# Shaping a minibinder against a bacterial tyrosine phosphatase

The binder covers an exposed strand and neighboring helices of a tyrosine-protein phosphatase from Erysipelotrichales, pairing its own strands with the target's. All structures and binding outcomes here come from computation, not measurement.

Target sequence: MITKKSTKEEVYNSAWFIRKGYKIMPFDNLAYKQLFQLIKEKDGILFHCGSGKDRTGLFAALLLKLFDCDEKTIYADYLYSNKSVEKDLMPRLVQSDFTDEIKEMLLYVCSVHEELLKSSFDEILKRYSSFDEYFEKEYAIDKEVKENLIKKYCHEK

Starting binder, 85 residues: GIDVNAEILEGGPFTVKKNLEDVLGHRVQVIYPSKEHEKNLREVVEKAREIRELVEEGKLTEEERREMVEELKELQRKYFEVVEI

This is the structural model for those sequences.
Amino acid sequence: MITKKSTKEEVYNSAWFIRKGYKIMPFDNLAYKQLFQLIKEKDGILFHCGSGKDRTGLFAALLLKLFDCDEKTIYADYLYSNKSVEKDLMPRLVQSDFTDEIKEMLLYVCSVHEELLKSSFDEILKRYSSFDEYFEKEYAIDKEVKENLIKKYCHEK
Amino acid sequence: GIDVNAEILEGGPFTVKKNLEDVLGHRVQVIYPSKEHEKNLREVVEKAREIRELVEEGKLTEEERREMVEELKELQRKYFEVVEI
């Protein structure tokens, strides 16, 4: 938890853990495996983090990648969470007595960042030859399952 | 590429998540196959909107806000498989 008494080191360490987490979360992730299984089995699913935006944002981006969404759409959906930061967090930070350095670090930690999502995608492609292979190896989603899920959840224009 | 998903992302299940995130303090994502789920989701979002407006107007004690947030969570569980990740 970052407070107005937090040191610069404590804020920096929180940002470091977030950045490291994006390279780890796509792999051997029991929560993600269970959620993909539920998506195969159930019809209406609401998913969320216990706190924050990163775990759910990354999973949503992976789900859109499975659906063959274009990257512009995936990043726009991911970055949409920053609208709540802009509306709710920014005014509170402006009124606080945090130093400008701490305000900037708090804003970073509470926001989602395009480069973080990109780092997850880059790490996936370092370990797998394609996203299709990633989904098959990590989640047992082969092309037939993928096509069925697309038919179920996606609309043709 | 998949052009068919652009409309879902701009107008489908993702367009309503702002009110939920603003009230709950964390990102919420909903996926569903039918318009019946869409109606149920709109009810959930309207509850979140009510909470947000009351908070912005300063009309809720912290205990009242917490109780309304629990009612919102109960409504989510009524209509959806709720998964924390």
């Amino acid at each position: 938890m970052i407070t107005k008494k937090s040191t610069k080191e404590e804020v920096y360490n929180s940002a470091w853990f977030i950045r490291k987490g994006y390279k780890i979360m796509p792999f051997d992730n029991l929560a993600y495996k269970q959620l993909f299984q539920l998506i195969k089995e159930k019809d209406g699913i609401l998913f969320h983090c216990g706190s924050g935006k990163d775990r759910t944002g990354l999973f949503a981006a992976l789900l859109l990648k499975l659906f063959d969404c274009d990257e512009k759409t995936i990043y726009a959906d991911y970055l949409y969470s920053n609208k709540s930061v802009e509306k709710d967090l920014m005014p509170r930070l402006v009124q606080s007595d945090f130093t400008d350095e701490i305000k900037e670090m708090l804003l970073y930690v509470c926001s989602v960042h395009e480069e973080l999502l990109k780092s997850s995608f880059d790490e996936i492609l370092k370990r797998y030859s394609s996203f299709d292979e990633y989904f098959e190896k990590e989640y047992a989603i082969d092309k037939e399952v993928k096509e069925n899920l697309i038919k179920k959840y996606c609309h043709e224009k | 590429g998949i052009d068919v998903n652009a409309e879902i992302l701009e107008g489908g299940p993702f367009t309503v998540k702002k009110n939920l995130e603003d009230v709950l303090g964390h990102r919420v994502q909903v996926i569903y196959p039918s318009k019946e789920h869409e109606k149920n989701l709109r009810e959930v979002v309207e509850k979140a909107r009510e909470i947000r407006e009351l908070v912005e107007e300063g009309k809720l004690t912290e205990e009242e806000r917490r109780e309304m947030v629990e009612e919102l969570k109960e409504l989510q569980r009524k209509y959806f498989e709720v998964v924390e990740i």

Each candidate is made from, and compared with, the best design so far. Swapped residues belong to the binder, and the partners they touch belong to the target.

## Ile31Val and Glu84Phe

Ile31 rests against Ile45, Leu63, Phe67 and Tyr153, and Glu84 against His48 and Gly50. Is this candidate predicted to improve on the start?

No, it is a step backward. The binder shifts, and although Phe84 adds Cys49, the shorter Val31 loses side-chain contact with Ile45 and Phe67, perhaps underfilling this hydrophobic pocket.

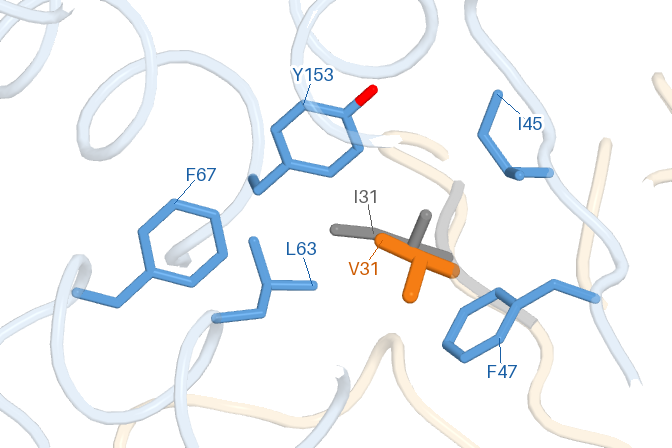
Ile31Val (old side chain gray, new orange) beside target Ile45, Leu63, Phe67 and Tyr153 (blue). These views use one predicted model apiece and draw its polar contacts as dashes; the text follows the consensus of the predictions, so the two can differ.

## Gln29Ser and Tyr32Lys

Gln29 pairs backbones with Phe47 and touches Ala60, while Tyr32 grazes Asp43, Gly44 and Tyr153. Does predicted binding drop?

Yes, steeply. No reliable complex emerges, so contacts cannot show which swap matters.

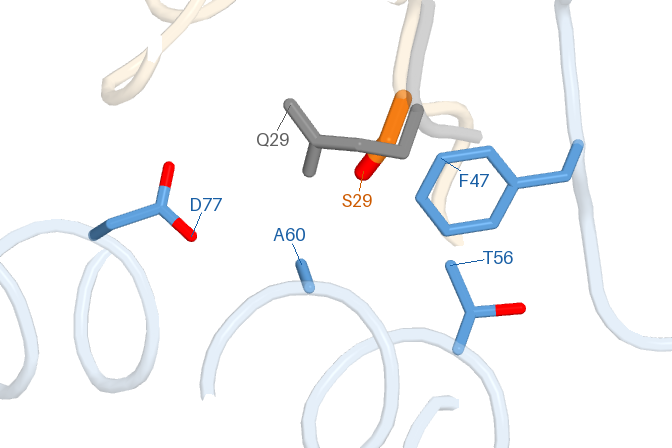
Gln29Ser with target Phe47, Thr56 and Ala60.

## Val4Leu and Phe80Tyr

Val4 brushes His155, and Phe80 lies on Gly44 and Leu46. Could these swaps weaken the modelled interaction?

Yes, they likely do. Leu4 remains peripheral and Tyr80 adds Ile45, but binder His37 leaves target Asp43. The added hydroxyl may suit this site poorly.

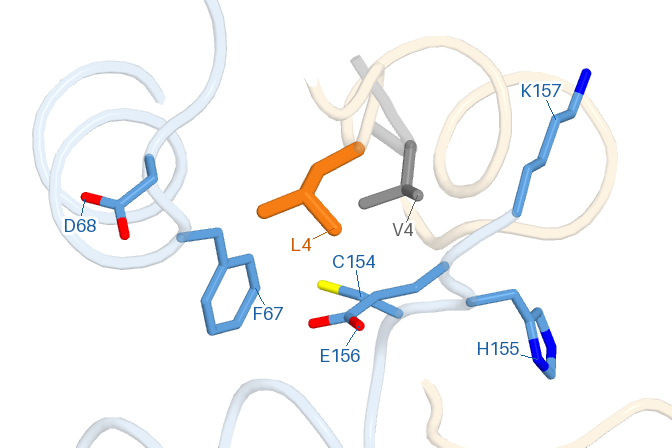
Val4Leu with target Phe67, Cys154 and His155.

## His26Phe, Phe80Leu and Glu81Gln

His26 touches His48 and Ser51, Phe80 covers Gly44 and Leu46, and Glu81 pairs backbones with those same two. Does this candidate cost any predicted binding?

Yes, a great deal. The binder cannot be placed with confidence, leaving the cause unclear.

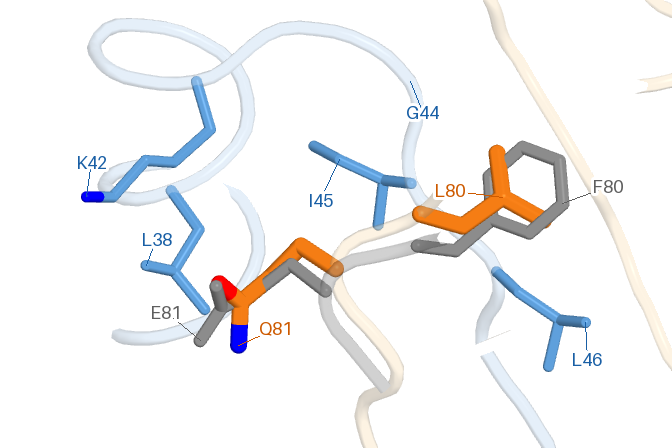
Glu81Gln and Phe80Leu with target Lys42, Gly44, Ile45 and Leu46.

## Asn5Phe, Phe14Tyr and Phe80Tyr

Asn5 skims Cys154 and His155, Phe14 meets Asp77, and Phe80 sits over Gly44 and Leu46. Say we make these swaps: a predicted gain, loss or no real change?

A loss. Phe5 only grazes Leu64, Tyr14 moves to target Tyr80, and the binder's Tyr80 adds Ile45. Binder His37 again leaves Asp43, hinting at the shared Phe80Tyr.

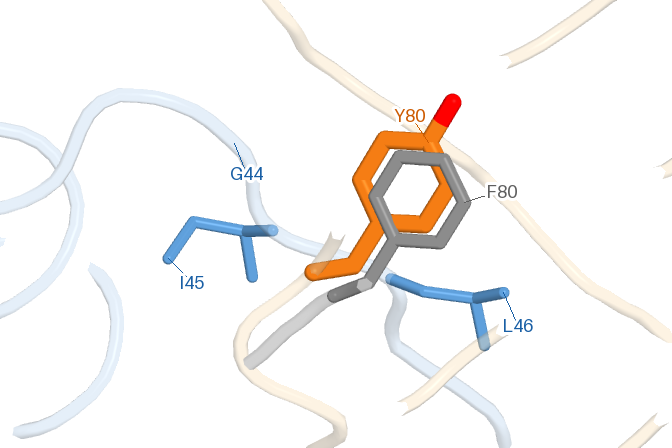
Phe80Tyr with target Gly44, Ile45 and Leu46.

## Glu56Asp and Phe80Tyr

Glu56 has no lasting partner, while Phe80 contacts Gly44 and Leu46. Is an improvement predicted?

No, a setback. Asp56 stays unengaged and the new tyrosine keeps the same partners. Phe80Tyr has now appeared in several weaker candidates, making it suspect, though it is never tested alone.

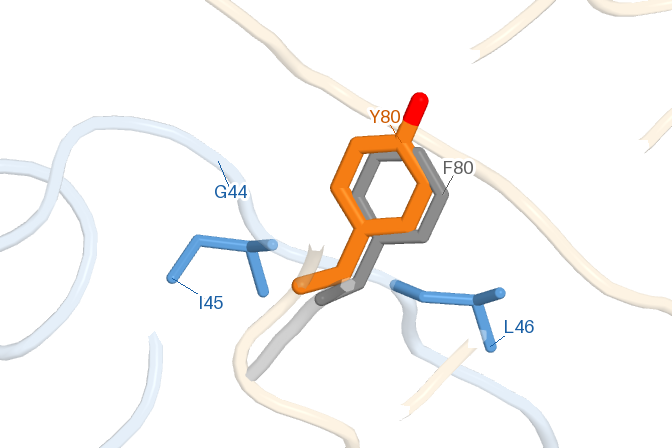
Phe80Tyr beside target Gly44, Ile45 and Leu46.

## Asn5Phe, Arg27Lys and Val83Met

Asn5 lightly touches Cys154 and His155, and Val83 meets Leu35. Arg27 forms a salt bridge with Asp77 and hydrogen bonds with Ser81 and nearby backbone. Does computed binding fall?

No, it holds steady. Lys27 keeps Ser81 but loses Asp77 and Tyr78. Phe5 settles on Ala60, Leu63 and Leu64, and Met83 adds Ala31, Gln34 and Leu38. Hydrophobic gains may offset the polar losses.

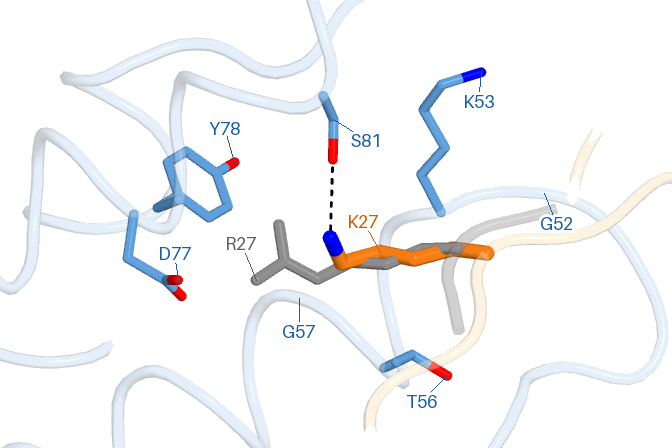
Arg27Lys with target Asp77, Tyr78 and Ser81.

## Ile2Val, Asp22Asn and Val82Leu

Ile2 grazes the region around Phe67, Asp22 sits near the like-charged Asp88, and Val82 touches Leu46. Might the predicted interaction weaken?

Yes, it likely does. Val2 and Asn22 have no stable partners, and Leu82 keeps Leu46. Binder Ile85 loses its hydrogen bond to Arg55, but the contacts offer no clear explanation.

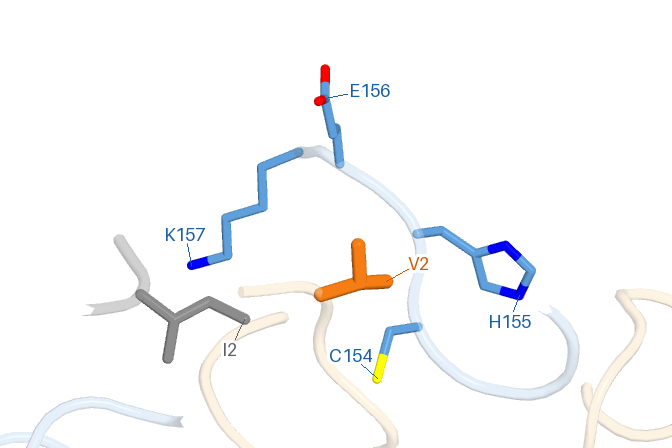
Ile2Val near target Cys154 and His155, with the old binder overlaid on the new pose.

## Ile31Phe and Val83Ile

Ile31 occupies the pocket lined by Ile45, Leu63, Phe67 and Tyr153, and Val83 leans on Leu35. Is there a cost in expected binding?

Yes, binding is lost. Both new side chains reach Phe47, and Ile83 adds Leu38 and Ile45, yet binder Pro33 leaves Tyr153. The extra bulk may disturb the fit.

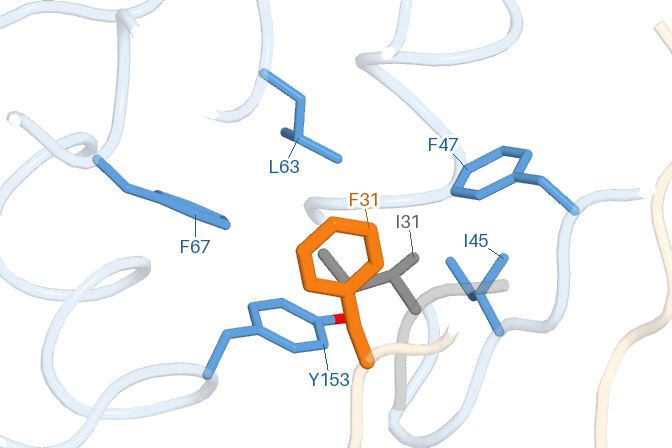
Ile31Phe with target Phe47, Leu63, Phe67 and Tyr153.

## Leu20Phe and Ile85Leu

Leu20 has no regular partner, while Ile85 nestles among Ala31, Tyr32, Leu35 and Phe59. Do we predict gain, loss or no real change?

A gain, and both swaps carry forward. Phe20 reaches Leu46, and Leu85 adds packing against Arg55 and Thr56. The binder repositions, and its Glu21 forms a salt bridge with Lys87. Fuller packing and better charge pairing may both help.

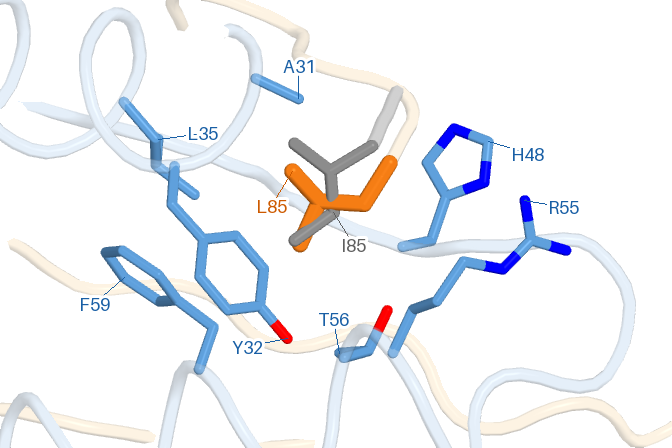
Ile85Leu with target Leu35, Arg55, Thr56 and Phe59.

## Gln29Leu, Ile31Leu and Glu81Asp

Gln29 touches Phe47 and Thr56, Ile31 fills its pocket, and Glu81 lies along Lys42 and Ile45. Is this predicted to beat the best design so far?

No, it is a large step backward. Backbone pairing survives and Leu29 adds Ala60, but Leu31 trades Phe67 for Ile39, and both Leu31 and Asp81 lose packing against Ile45. Side-chain shape seems to matter beyond hydrophobicity.

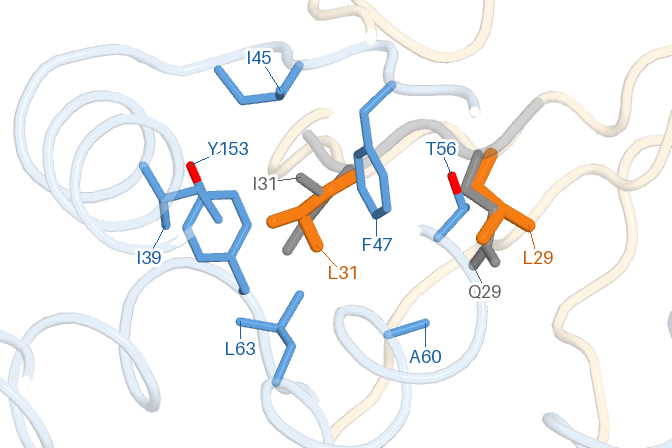
Ile31Leu and Gln29Leu with target Ile39, Ile45, Phe47 and Leu63.

## Glu10Arg, Val16Ala and Phe20Leu

Glu10 brushes Lys157, Val16 touches Tyr153, and Phe20 covers Leu46. Does modelled binding drop?

Yes, it drops. None of the replacements holds a contact, the binder moves, and its Glu21 loses Lys87. This fits a useful role for Phe20 without isolating it.

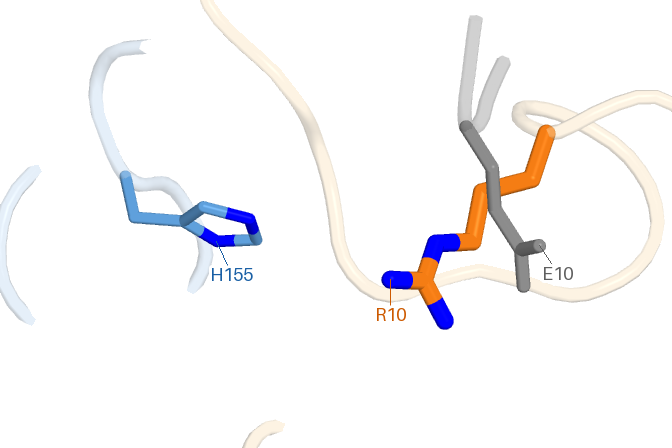
Glu10Arg near target His155, with the old binder overlaid on the new pose.

## Ile31Thr and Leu85Pro

Ile31 sits between Ile45, Leu63, Phe67 and Tyr153. Leu85 lies by Leu35 and Phe59, and its backbone bonds to His48 and Arg55. Could the computed interaction weaken?

Yes, severely, and no dependable complex forms. Threonine brings polarity to a greasy pocket and proline removes a backbone NH, so either could be responsible.

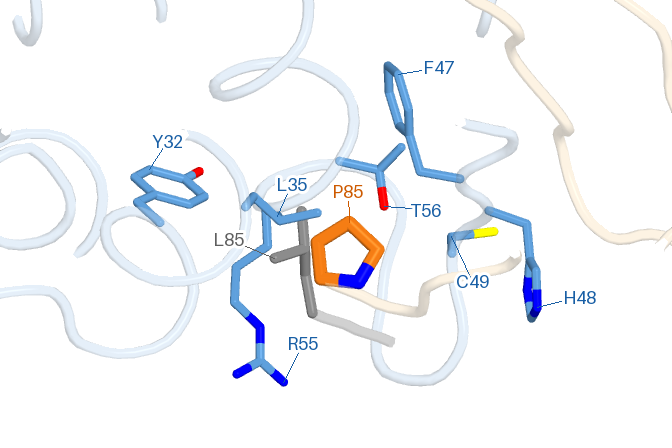
Leu85Pro with target Leu35, His48 and Arg55.

## Leu9Tyr, Glu81Arg and Glu84Pro

Leu9 touches Leu64 and Thr73, Glu81 meets Lys42 and Ile45, and Glu84 rests on His48. Do these swaps cost predicted binding?

Yes, they do. Tyr9 merely skims Asp77, Pro84 nearly leaves His48, and Arg81 puts positive charge beside Lys42. Lost packing and repulsion are both plausible causes.

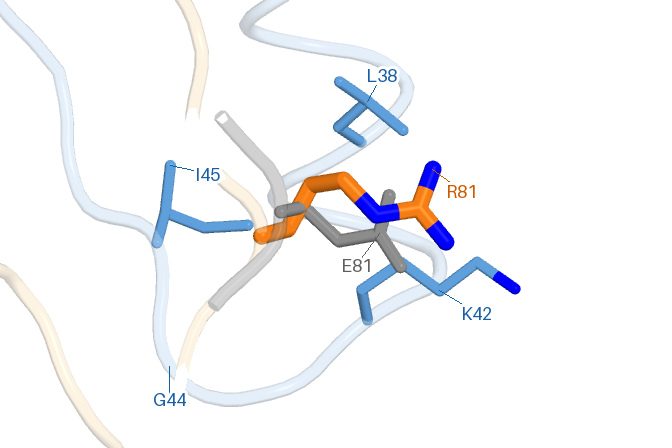
Glu81Arg with target Leu38, Lys42 and Ile45.

## Thr15Val, Val16Tyr and Leu24Glu

Thr15 grazes His155, Val16 meets Tyr153, and Leu24 has no consistent partner. Is the forecast gain, loss or no real change?

A gain, and all three carry forward. Val15 lies against Phe67 and Cys154, Tyr16 against His155, and Glu24 stays free. The loop probably grips the target's C-terminal region better, though no swap earns sole credit.

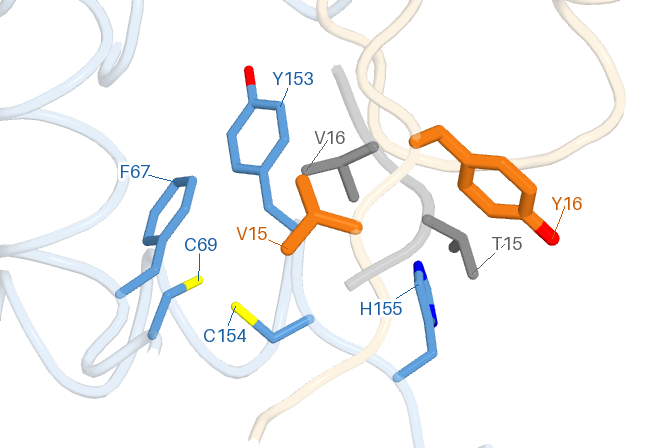
Thr15Val and Val16Tyr with target Phe67, Cys154 and His155.

## Asn19Gln and Gln29Pro

Asn19 touches Tyr80, and Gln29 pairs with Phe47. Is this candidate a predicted improvement?

No, it falls far behind. Gln19 only brushes Tyr80. Pro29 keeps a backbone bond to Phe47 and adds Thr56, but its rigid ring and missing NH may strain the strand.

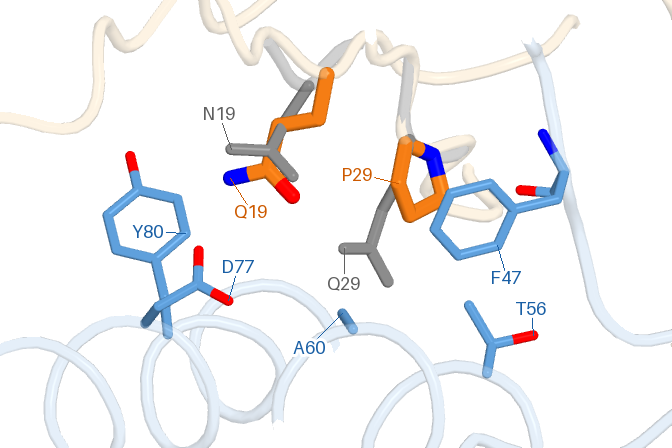
Gln29Pro and Asn19Gln with target Phe47, Thr56 and Tyr80.

## Asn19Gln and Gln76Glu

Asn19 rests on Tyr80, and Gln76 on Leu46. Does expected binding decline?

No, it stays about level, and neither swap is kept. Both contacts persist, and Gln19 bonds to Asp77's backbone, while binder Glu21 and Arg27 lose their salt bridges. Since Asn19Gln seems tolerable, Gln29Pro probably caused the previous fall.

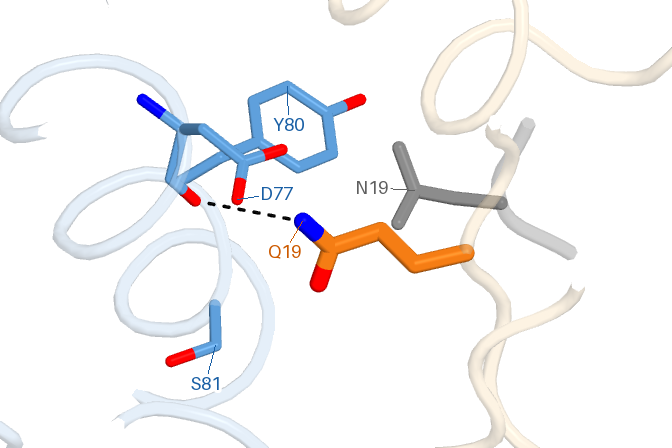
Asn19Gln with target Asp77, Tyr80 and Ser81.

## Gln29Tyr and Ile31Met

Gln29 lies along Phe47, and Ile31 contacts Ile45, Leu63, Phe67 and Tyr153. Could these swaps weaken predicted binding?

Yes, they likely do. Tyr29 adds Thr56 and Ala60, but Met31 loses packing against Ile45, and binder Phe20 leaves Leu46. The new shapes may seat the strand less well.

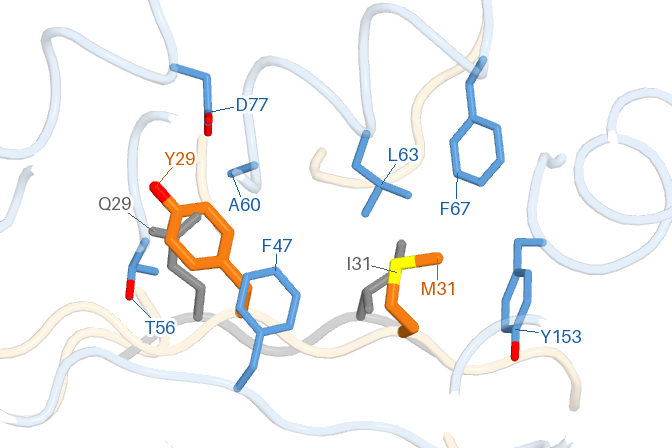
Ile31Met and Gln29Tyr with target Phe47, Thr56, Leu63 and Phe67.

## What this target wants from a binder

The best design carries Thr15Val, Val16Tyr, Leu20Phe, Leu24Glu and Ile85Leu. It is predicted to bind far better than the start, with a confidently modelled interface.

Final sequence: GIDVNAEILEGGPFVYKKNFEDVEGHRVQVIYPSKEHEKNLREVVEKAREIRELVEEGKLTEEERREMVEELKELQRKYFEVVEL

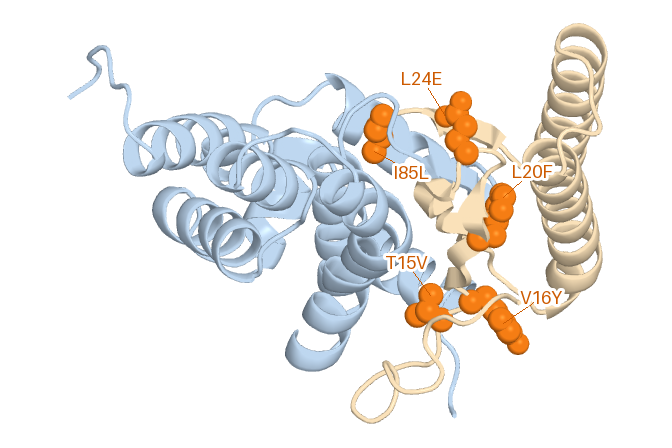
The final complex, target pale blue and binder pale orange, with side chains that differ from the start as orange spheres.

The predictions favor backbone pairing with target residues 44 to 48, through binder positions 29, 31, 81, 83 and 85. They favor keeping glutamine at 29 and branched, hydrophobic isoleucine at 31: every candidate changing either fares worse, though always with other swaps present.

Around that core, the models prefer phenylalanine at binder positions 20 and 80 over target Leu46, leucine at 85 near Leu35, and valine and tyrosine at 15 and 16 against Phe67, Cys154 and His155. Binder Glu21 and Arg27 complement target Lys87 and Asp77, although those salt bridges appear dispensable in some combinations.

The predictions argue against proline in or beside the pairing strands, tyrosine at binder position 80, and positive charge at 81 next to target Lys42. They also favor fit over bulk, since several candidates add contacts yet are expected to bind less well.